# Minibinder Mutations against an ERCC4 Domain-Containing Protein

The target is the ERCC4 domain-containing protein from Thermofilum pendens.

Target sequence: MVAVKIDLEELARAVNWRGKRADYLLVGEGAVAVVEETERAKIDDVRKLESTVEALLRGPLAAAVPGLCNPFRIVAVLHSKRGVDSMVYRELMSQTRKRGVVYRAANCQQQLERVLREHGFSESSAAPPNAD

Starting minibinder sequence: NRSLRLLRATIEKLKRTPDPRDFAFAAGFARLQIRNARKEFAGDPRLARELRRLAREALRIIREAEQ

The predicted pose of the binder on its target:
Amino acid sequence: MVAVKIDLEELARAVNWRGKRADYLLVGEGAVAVVEETERAKIDDVRKLESTVEALLRGPLAAAVPGLCNPFRIVAVLHSKRGVDSMVYRELMSQTRKRGVVYRAANCQQQLERVLREHGFSESSAAPPNAD
Amino acid sequence: NRSLRLLRATIEKLKRTPDPRDFAFAAGFARLQIRNARKEFAGDPRLARELRRLAREALRIIREAEQ
Repeated sequence: MVAVKIDLEELARAVNWRGKRADYLLVGEGAVAVVEETERAKIDDVRKLESTVEALLRGPLAAAVPGLCNPFRIVAVLHSKRGVDSMVYRELMSQTRKRGVVYRAANCQQQLERVLREHGFSESSAAPPNAD
Repeated sequence: NRSLRLLRATIEKLKRTPDPRDFAFAAGFARLQIRNARKEFAGDPRLARELRRLAREALRIIREAEQ
């Protein structure tokens, strides 16, 4: 599934949105990935993912992303380049309780791409190169 | 093309969004889609032409709503 990448800092500036948020969305057909990328994951990074999921389900992002009025699959990924310690991982996994929402971790770019592929997103060499 | 399909869907959502706050977020989303698609289609004149048509429609709708 080829997805459209949306930088949430750019969106927030454009619409004067002041809420906690992850770094970007990948918007596909029937699915959205929420991605927070950091060097060393902290509990606050889990809260950024959580806040972004809430914005998609019941907040301002729900109105923006087409198709979110229907059942939608959301995968929220914490990509931590130095890995995710057990305390942060436990907090992340404790969020997996909403229908259609899954929280995942990634410790490197290859693992991020694998997680996204498992949920139907493609960042691979098929289409034109993605700009990160 | 998926990027153009998504932009078309966002345009339809703009037409059917009465709440001003919701409209502003959908409009911001459309503007970012257009910006990203311009980069994606830079090497493809046919896709770039189609994007210009959809972008013109989206921006017209946004401009009319702000009057």

Every structure and every binding change described here is a computer prediction, and none has been confirmed by measurement.

## The start of helix 1 and the middle of helix 2

What does R2L do to the starting design, swapping a long, positively charged side chain near the start of helix 1 for a greasy one?

The mutation R2L is computed to be neutral, so the starting design remains the best design so far. In that design, the binder's R2 lies against V2 of the target. L2 keeps that neighbor and also touches the target's A3 and E29. The added contact may simply be too small to matter, since the leucine also gives up a positive charge beside the acidic E29.

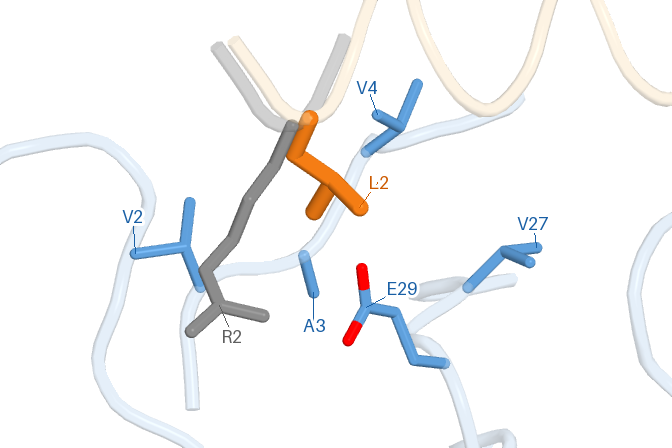
R2L in close-up, with the old side chain in gray, the new one in orange and the target's V2, A3, V4, V27 and E29 in blue. Dashes in these pictures mark polar contacts in a single prediction; the text counts only contacts that most of the models share.

Position 26 is a small alanine in helix 2. Does the larger, branched side chain of A26I improve on the best design so far?

A26I is also computed to be neutral, and it is not carried forward. The binder's A26 only grazes A63 and A64 of the target, while I26 settles firmly against both. Elsewhere, however, the binder's K13 loses its hydrogen bond to the backbone of A62 and its contact with A63. A plausible reading is that the new greasy contact is paid for by the weakened lysine.

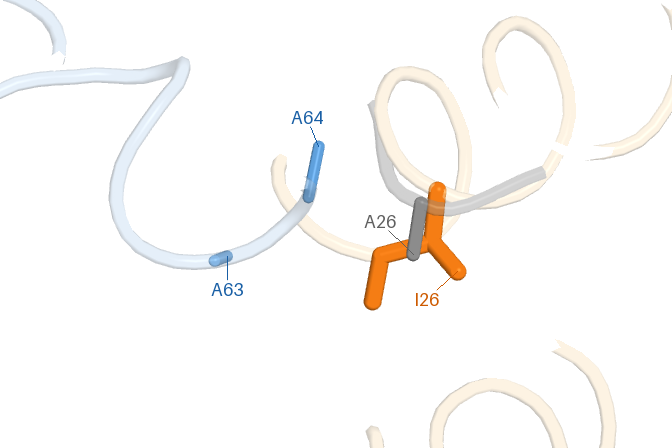
A26I in close-up, with the target's A63 and A64.

## Position 29, position 7 and position 32

F29 is an aromatic residue in helix 2. Can the smaller, non-aromatic isoleucine of F29I take its place?

This mutation is computed to be strongly unfavorable, and the starting design stays in front. The binder's F29 lies among the target's I6, A64, V65 and P66, a nonpolar group drawn from a strand, a helix and a loop. With I29, the prediction no longer settles on a reliable placement, so there are no new contacts to compare. The likely loss is the broad aromatic ring, which isoleucine cannot replace.

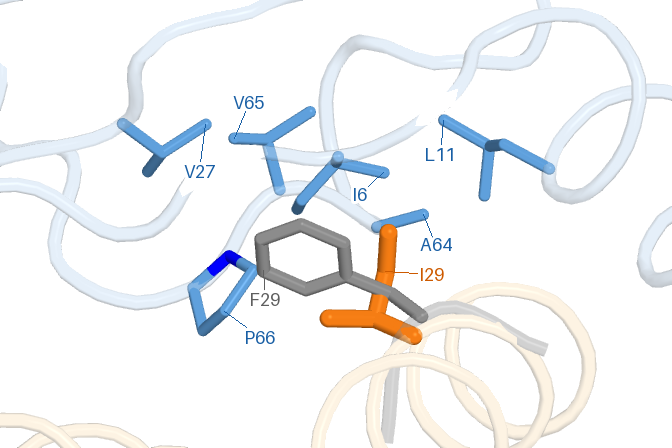
F29I in close-up, with the target's I6, L11, V27, A64, V65 and P66.

In helix 1, L7F exchanges one greasy side chain for a larger, aromatic one. How does it compare with the best design so far?

L7F is computed to be favorable, and it becomes the best design so far. Yet neither L7 nor F7 has a steady contact with the target. The differences appear elsewhere: the binder's K13 gains contact with V65, F25 with A64 and Q33 with V4, while A9 loses P66. Any benefit is therefore indirect, and the contacts do not show how position 7 brings it about.

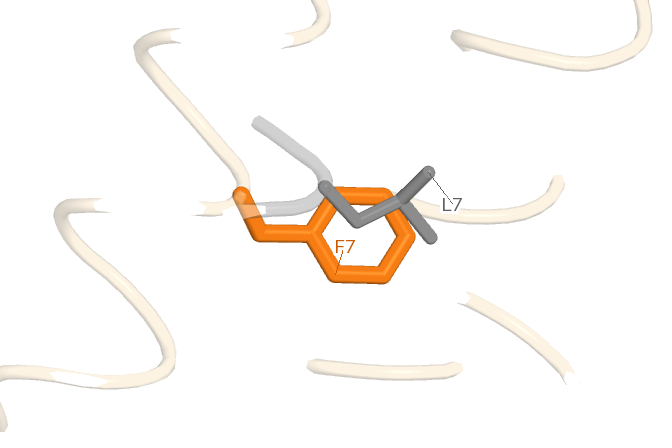
L7F in close-up, where no target residue is close enough to be drawn.

Now the background contains F7. Farther along helix 2, L32V trims a greasy side chain to a shorter one. Is the shorter side chain enough?

The change is computed to be strongly unfavorable, so the design with F7 is kept. The binder's L32 touches I6, E10 and L11 of the target; V32 holds on to I6 and E10 but no longer meets L11. Q33 also loses V4, although R35 gains contact with E10. Valine is still greasy, so the problem is probably its smaller reach rather than its polarity.

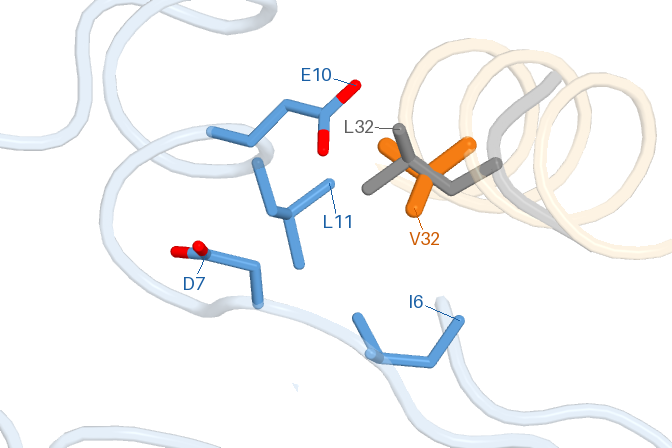
L32V in close-up, with the target's I6, D7, E10 and L11.

## Two phenylalanines of helix 2

F25S replaces a large aromatic side chain in helix 2 with a tiny polar one. How much does the best design so far depend on that ring?

Surprisingly little: F25S is computed to be neutral, and the best design so far is unchanged. The binder's F25 rests against V15, W17, P60 and A64 of the target. S25 gives up W17 and P60 but stays near V15 and A64, and it adds A63. Around it, the binder's F29 gains L11 while L6 loses P66. The inference is that this spot does not demand aromatic bulk and can accept a polar group.

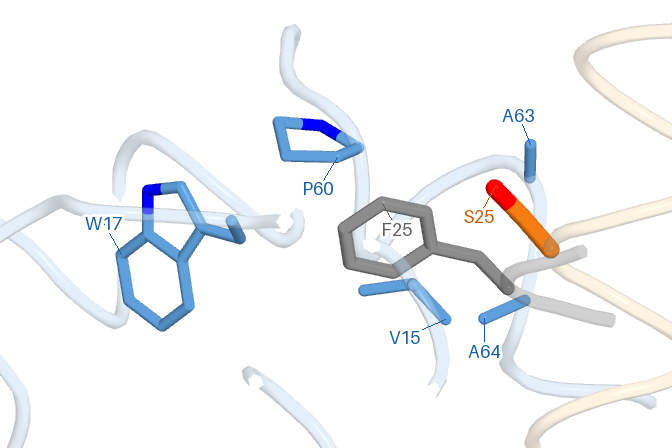
F25S in close-up, with the target's V15, W17, P60, A63 and A64.

Position 29 has been tried with isoleucine. Does F29V, with a still smaller branched side chain, fare differently in the design with F7?

F29V is computed to be strongly unfavorable and is set aside. In this background, the binder's F29 touches I6, V27, A64, V65 and P66 of the target. V29 leaves the model without a dependable placement, just as I29 did in the starting design. Both replacements are nonpolar, so greasiness alone does not appear to be enough; the size and aromatic character of phenylalanine seem to matter.

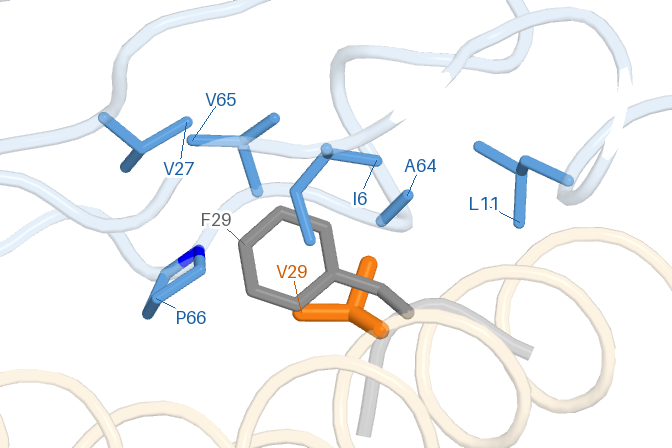
F29V in close-up, with the variant laid onto the earlier design's pose and the target's I6, L11, V27, A64, V65 and P66.

## Position 10 in helix 1

T10 is a modest, slightly polar residue in helix 1. What if T10F puts a large aromatic ring there?

The result is computed to be strongly unfavorable, and the best design so far does not change. The binder's T10 only brushes the target's P66. A greasy ring might be expected to enlarge that contact, but with F10 the model finds no binding arrangement it can trust. One likely reason is that the space beside P66 is too limited for so much bulk.

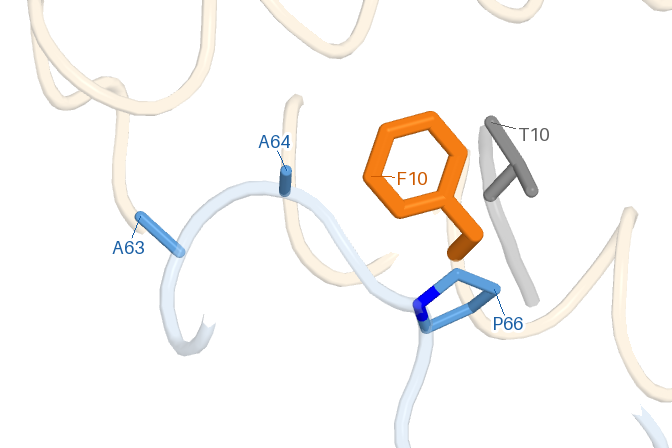
T10F in close-up, with the variant laid onto the earlier design's pose and the target's A63, A64 and P66.

Perhaps a smaller greasy side chain fits better. Does T10I succeed at the same position?

T10I is again computed to be strongly unfavorable, so T10 stays. The starting contact is the same light touch on the target's P66, and I10 likewise yields no trustworthy placement. Isoleucine is much smaller than phenylalanine, but it is still larger and less polar than threonine. The two rounds together suggest that added greasy bulk is poorly tolerated here, without separating size from polarity.

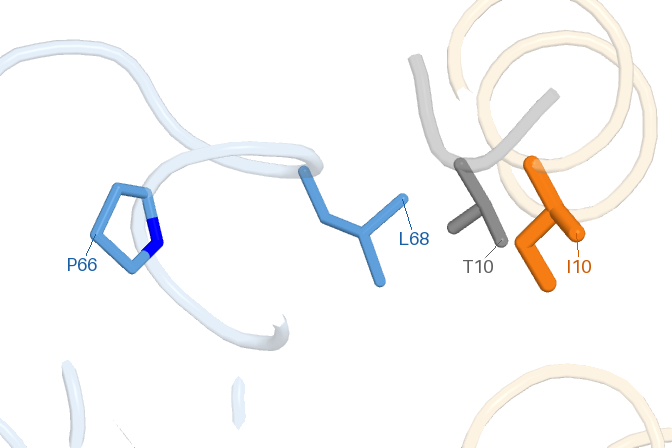
T10I in close-up, with the target's P66 and L68.

## From position 29 to positions 22 and 9

F29L offers another greasy replacement in helix 2, this time without a branch next to the backbone. Can leucine do what isoleucine and valine did not?

It is computed to be strongly unfavorable, and F29 remains in the best design so far. The phenylalanine's neighbors are the target's I6, V27, A64, V65 and P66. With L29, the predicted complex again loses its definition. Because leucine differs from the other two in where it branches, the shared shortcoming is more likely the missing aromatic ring.

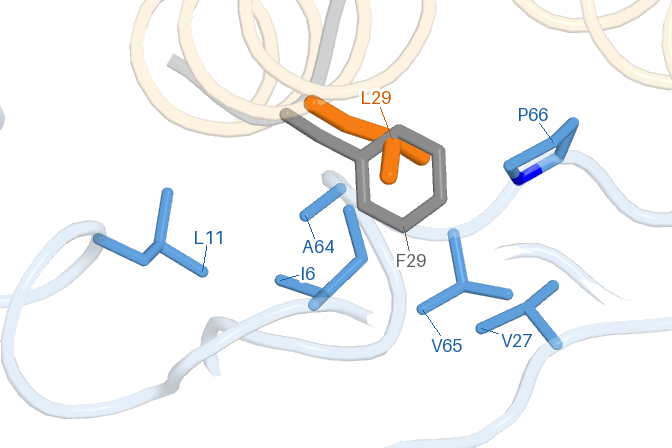
F29L in close-up, with the variant laid onto the earlier design's pose and the target's I6, L11, V27, A64, V65 and P66.

D22 is an acidic residue near the start of helix 2. What follows when D22I replaces its charge with a greasy, branched side chain?

D22I is computed to be strongly unfavorable and goes no further. The binder's D22 sits against the target's A63, a contact that might seem to invite a greasier partner. With I22, though, no reliable binding arrangement emerges. The mutation removes a negative charge and changes the side chain's shape at once, and the contacts do not reveal which matters more.

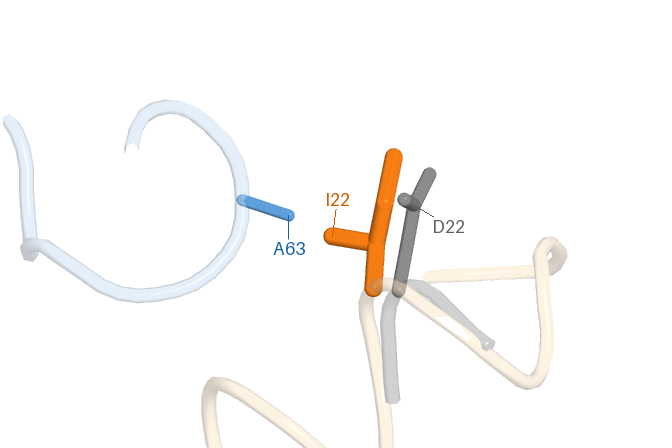
D22I in close-up, with the variant laid onto the earlier design's pose and the target's A63.

In helix 1, A9R turns one of the smallest side chains into one of the longest, and adds a positive charge. Can the best design so far absorb it?

A9R is computed to be strongly unfavorable, leaving the best design so far as it is. The binder's A9 makes only a slight contact with the target's P66. R9 gives no dependable placement. A long, charged side chain is probably a poor match for a tight spot beside a nonpolar proline.

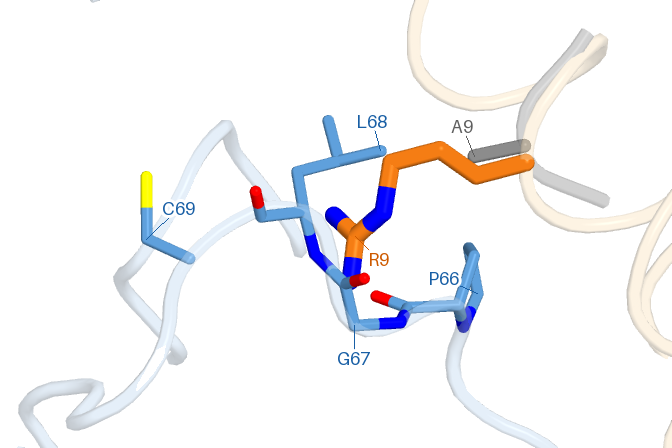
A9R in close-up, with the variant laid onto the earlier design's pose and the target's P66, G67, L68 and C69.

## Positions 25 and 29 in turn

Serine has already been tried at position 25. What does F25K do, with a long side chain that is greasy along its length and charged at its tip?

F25K is computed to be favorable, and it becomes the best design so far, now carrying F7 and K25. The binder's F25 meets V15, W17, P60 and A64 of the target. K25 gives up W17, but it keeps the other three, adds A63 and forms a hydrogen bond to the backbone of V15. The likely advantage is that lysine combines greasy contact with a polar one. The whole pose also shifts: F29 trades V27 for L11, R2 gains V4, A9 gains P66, L32 loses I6 and Q33 loses V4. Some of the benefit may come from those changes.

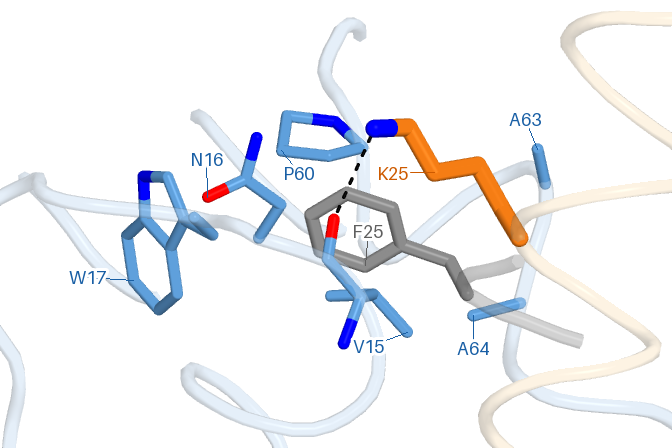
F25K in close-up, with the target's V15, N16, W17, P60, A63 and A64.

With the pose shifted, is F29L any more acceptable than it was before K25 arrived?

It is not: F29L is once more computed to be strongly unfavorable, and F29 is kept. The phenylalanine now touches the target's I6, L11, A64, V65 and P66. L29 still leaves the model without a clear binding arrangement. The need for phenylalanine therefore persists in the new background, consistent with a role for its aromatic ring.

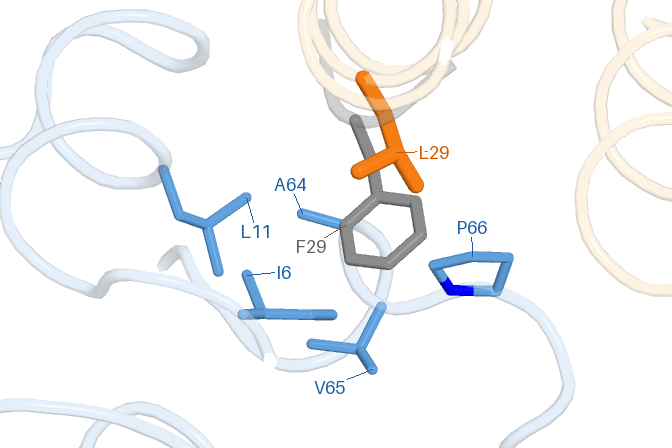
F29L in close-up, with the target's I6, L11, A64, V65 and P66.

## Both ends of helix 1

K13 lies toward the far end of helix 1. Would K13F, which trades its charge for an aromatic ring, suit the best design so far?

K13F is computed to be unfavorable, though less severely than F29L, and it is not adopted. The binder's K13 forms hydrogen bonds to the backbone of A62 and V65 and lies along A63, A64, V65 and P66 of the target. F13 keeps only A63 and P66. Being nonpolar, its side chain cannot replace those hydrogen bonds, which is the likely cost. The binder's A9 also loses P66, and K25 loses A63.

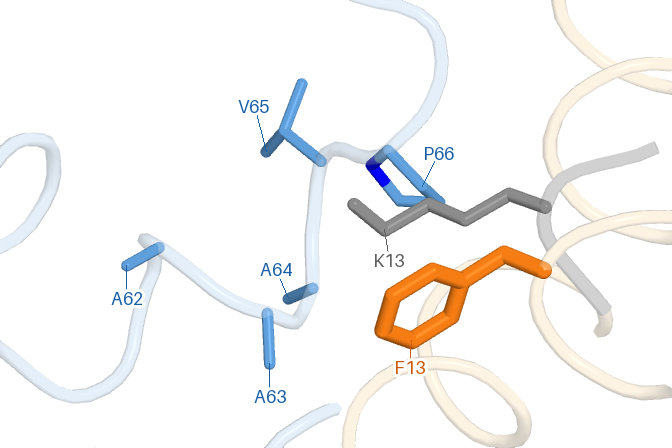
K13F in close-up, with the target's A62, A63, A64, V65 and P66.

R2L was tried in the starting design. Does it behave the same way now that F7 and K25 are present?

This time R2L is computed to be strongly favorable, and it becomes the best design so far. In this background, the binder's R2 touches V2, A3 and V4 of the target and has a hydrogen bond to the backbone of A3. L2 loses that bond but keeps all three neighbors and reaches L68, which the binder's L6 now touches as well. K13 loses V65. The likely gain is a greasy side chain among greasy neighbors. The same mutation was neutral earlier, so its value appears to depend on the background, though the rounds do not show whether F7, K25 or both make the difference.

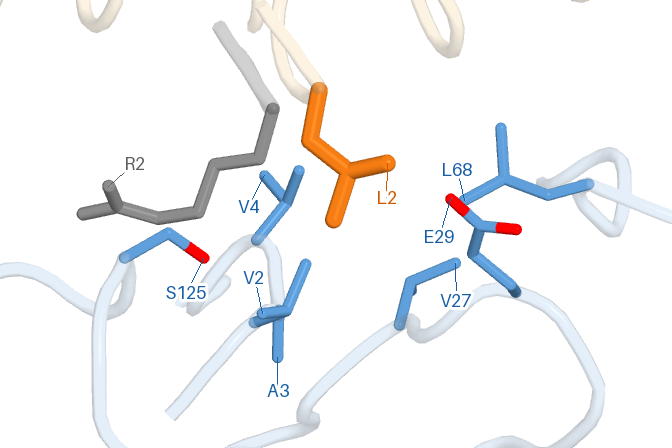
R2L in close-up, with the target's V2, A3, V4, V27, E29, L68 and S125.

## The small residues of helix 2

G28 has no side chain beyond a hydrogen. Can the best design so far accommodate the single extra methyl group of G28A?

G28A is computed to be strongly unfavorable, so G28 stays. The glycine lies very lightly against the target's A14 and V15, whereas A28 presses on A14. At the other end of the interface, the binder's L2 loses A3, and L6 loses both P66 and L68. New contacts from K13 to V65, F29 to V27 and L32 to I6 do not make up for this in the prediction. Even a methyl group may be too much where the helix comes so near the target.

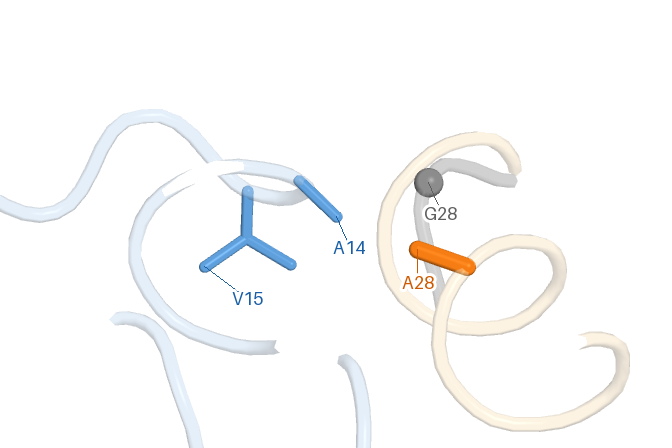
G28A in close-up, with the target's A14 and V15.

Isoleucine at position 26 made no difference in the starting design. What about A26Y, which is far larger, aromatic and partly polar?

A26Y is computed to be strongly unfavorable, and A26 is retained. The alanine grazes the target's A63 and A64; Y26 presses against A63, and the pose shifts. The binder's K13 loses its hydrogen bond to the backbone of A62 and its contact with A63, and D22 loses A63 too. The tyrosine is probably too bulky for this spot, displacing neighbors that share the same part of the target.

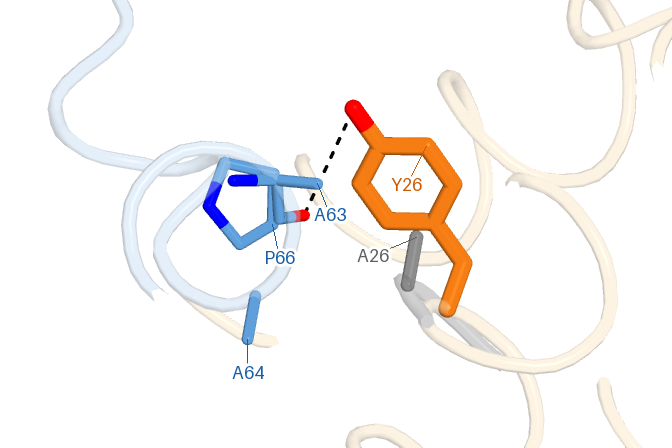
A26Y in close-up, with the target's A63, A64 and P66.

A26V asks for much less room. Does this small greasy addition improve the best design so far?

A26V is computed to be neutral, and the best design so far keeps its alanine. V26 touches the target's A63 and A64 as lightly as A26 does, so the extra size earns no firmer contact. Meanwhile, the binder's K13 loses A63, and K25 loses both A63 and its hydrogen bond to the backbone of V15. Those losses might be expected to hurt, and the contacts do not explain why the prediction stays level.

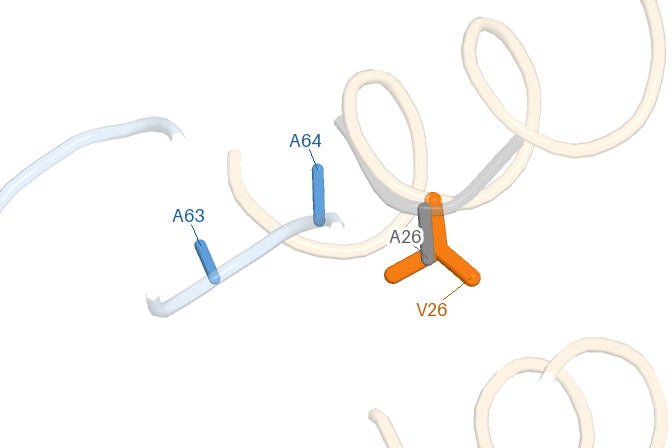
A26V in close-up, with the target's A63 and A64.

## The final design and what this target wants

The overall best design carries R2L, L7F and F25K, and its binding is predicted to be much stronger than that of the starting design.

Final minibinder sequence: NLSLRLFRATIEKLKRTPDPRDFAKAAGFARLQIRNARKEFAGDPRLARELRRLAREALRIIREAEQ

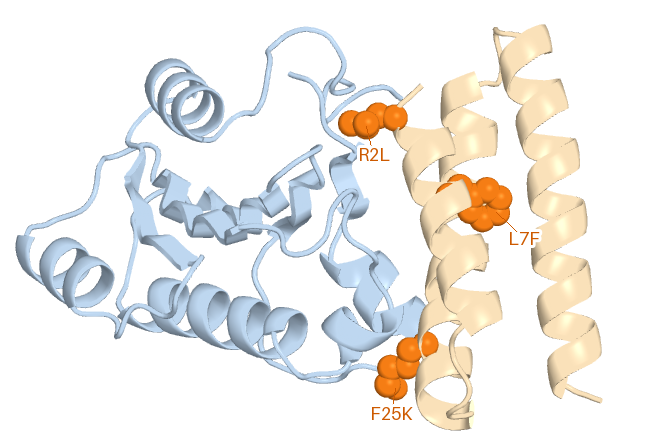
The whole final complex, with the target in pale blue, the binder in pale orange and the side chains that differ from the start as orange spheres.

The predictions favor a binder that covers this target's nonpolar surface with well-sized side chains and uses lysines to reach its exposed backbone. Position 29 is the clearest case: it wants phenylalanine among I6, L11, A64, V65 and P66 of the target, and isoleucine, valine and leucine all fare much worse. Position 32 favors leucine, which reaches L11, over the shorter valine.

Near the start of helix 1, a greasy residue at position 2 can join L6 against the target's V4 and L68. That advice depends on context, since R2L helps only in the later background. L7F is also favored, but for reasons the contacts leave open.

Lysine suits positions 13 and 25, where it can pair greasy contact with a hydrogen bond to the target's backbone. Position 25 tolerates serine as well, so it is the more forgiving of the two.

Where the helices run close to the target, the predictions favor restraint. Position 28 wants glycine, and positions 9 and 10 are best left as alanine and threonine against the larger residues tried. Position 26 accepts modest greasy side chains without benefit, but not tyrosine. Aspartate is preferred to isoleucine at position 22, for reasons that remain unclear. The main thing to avoid is adding bulk simply because a nearby target residue is greasy.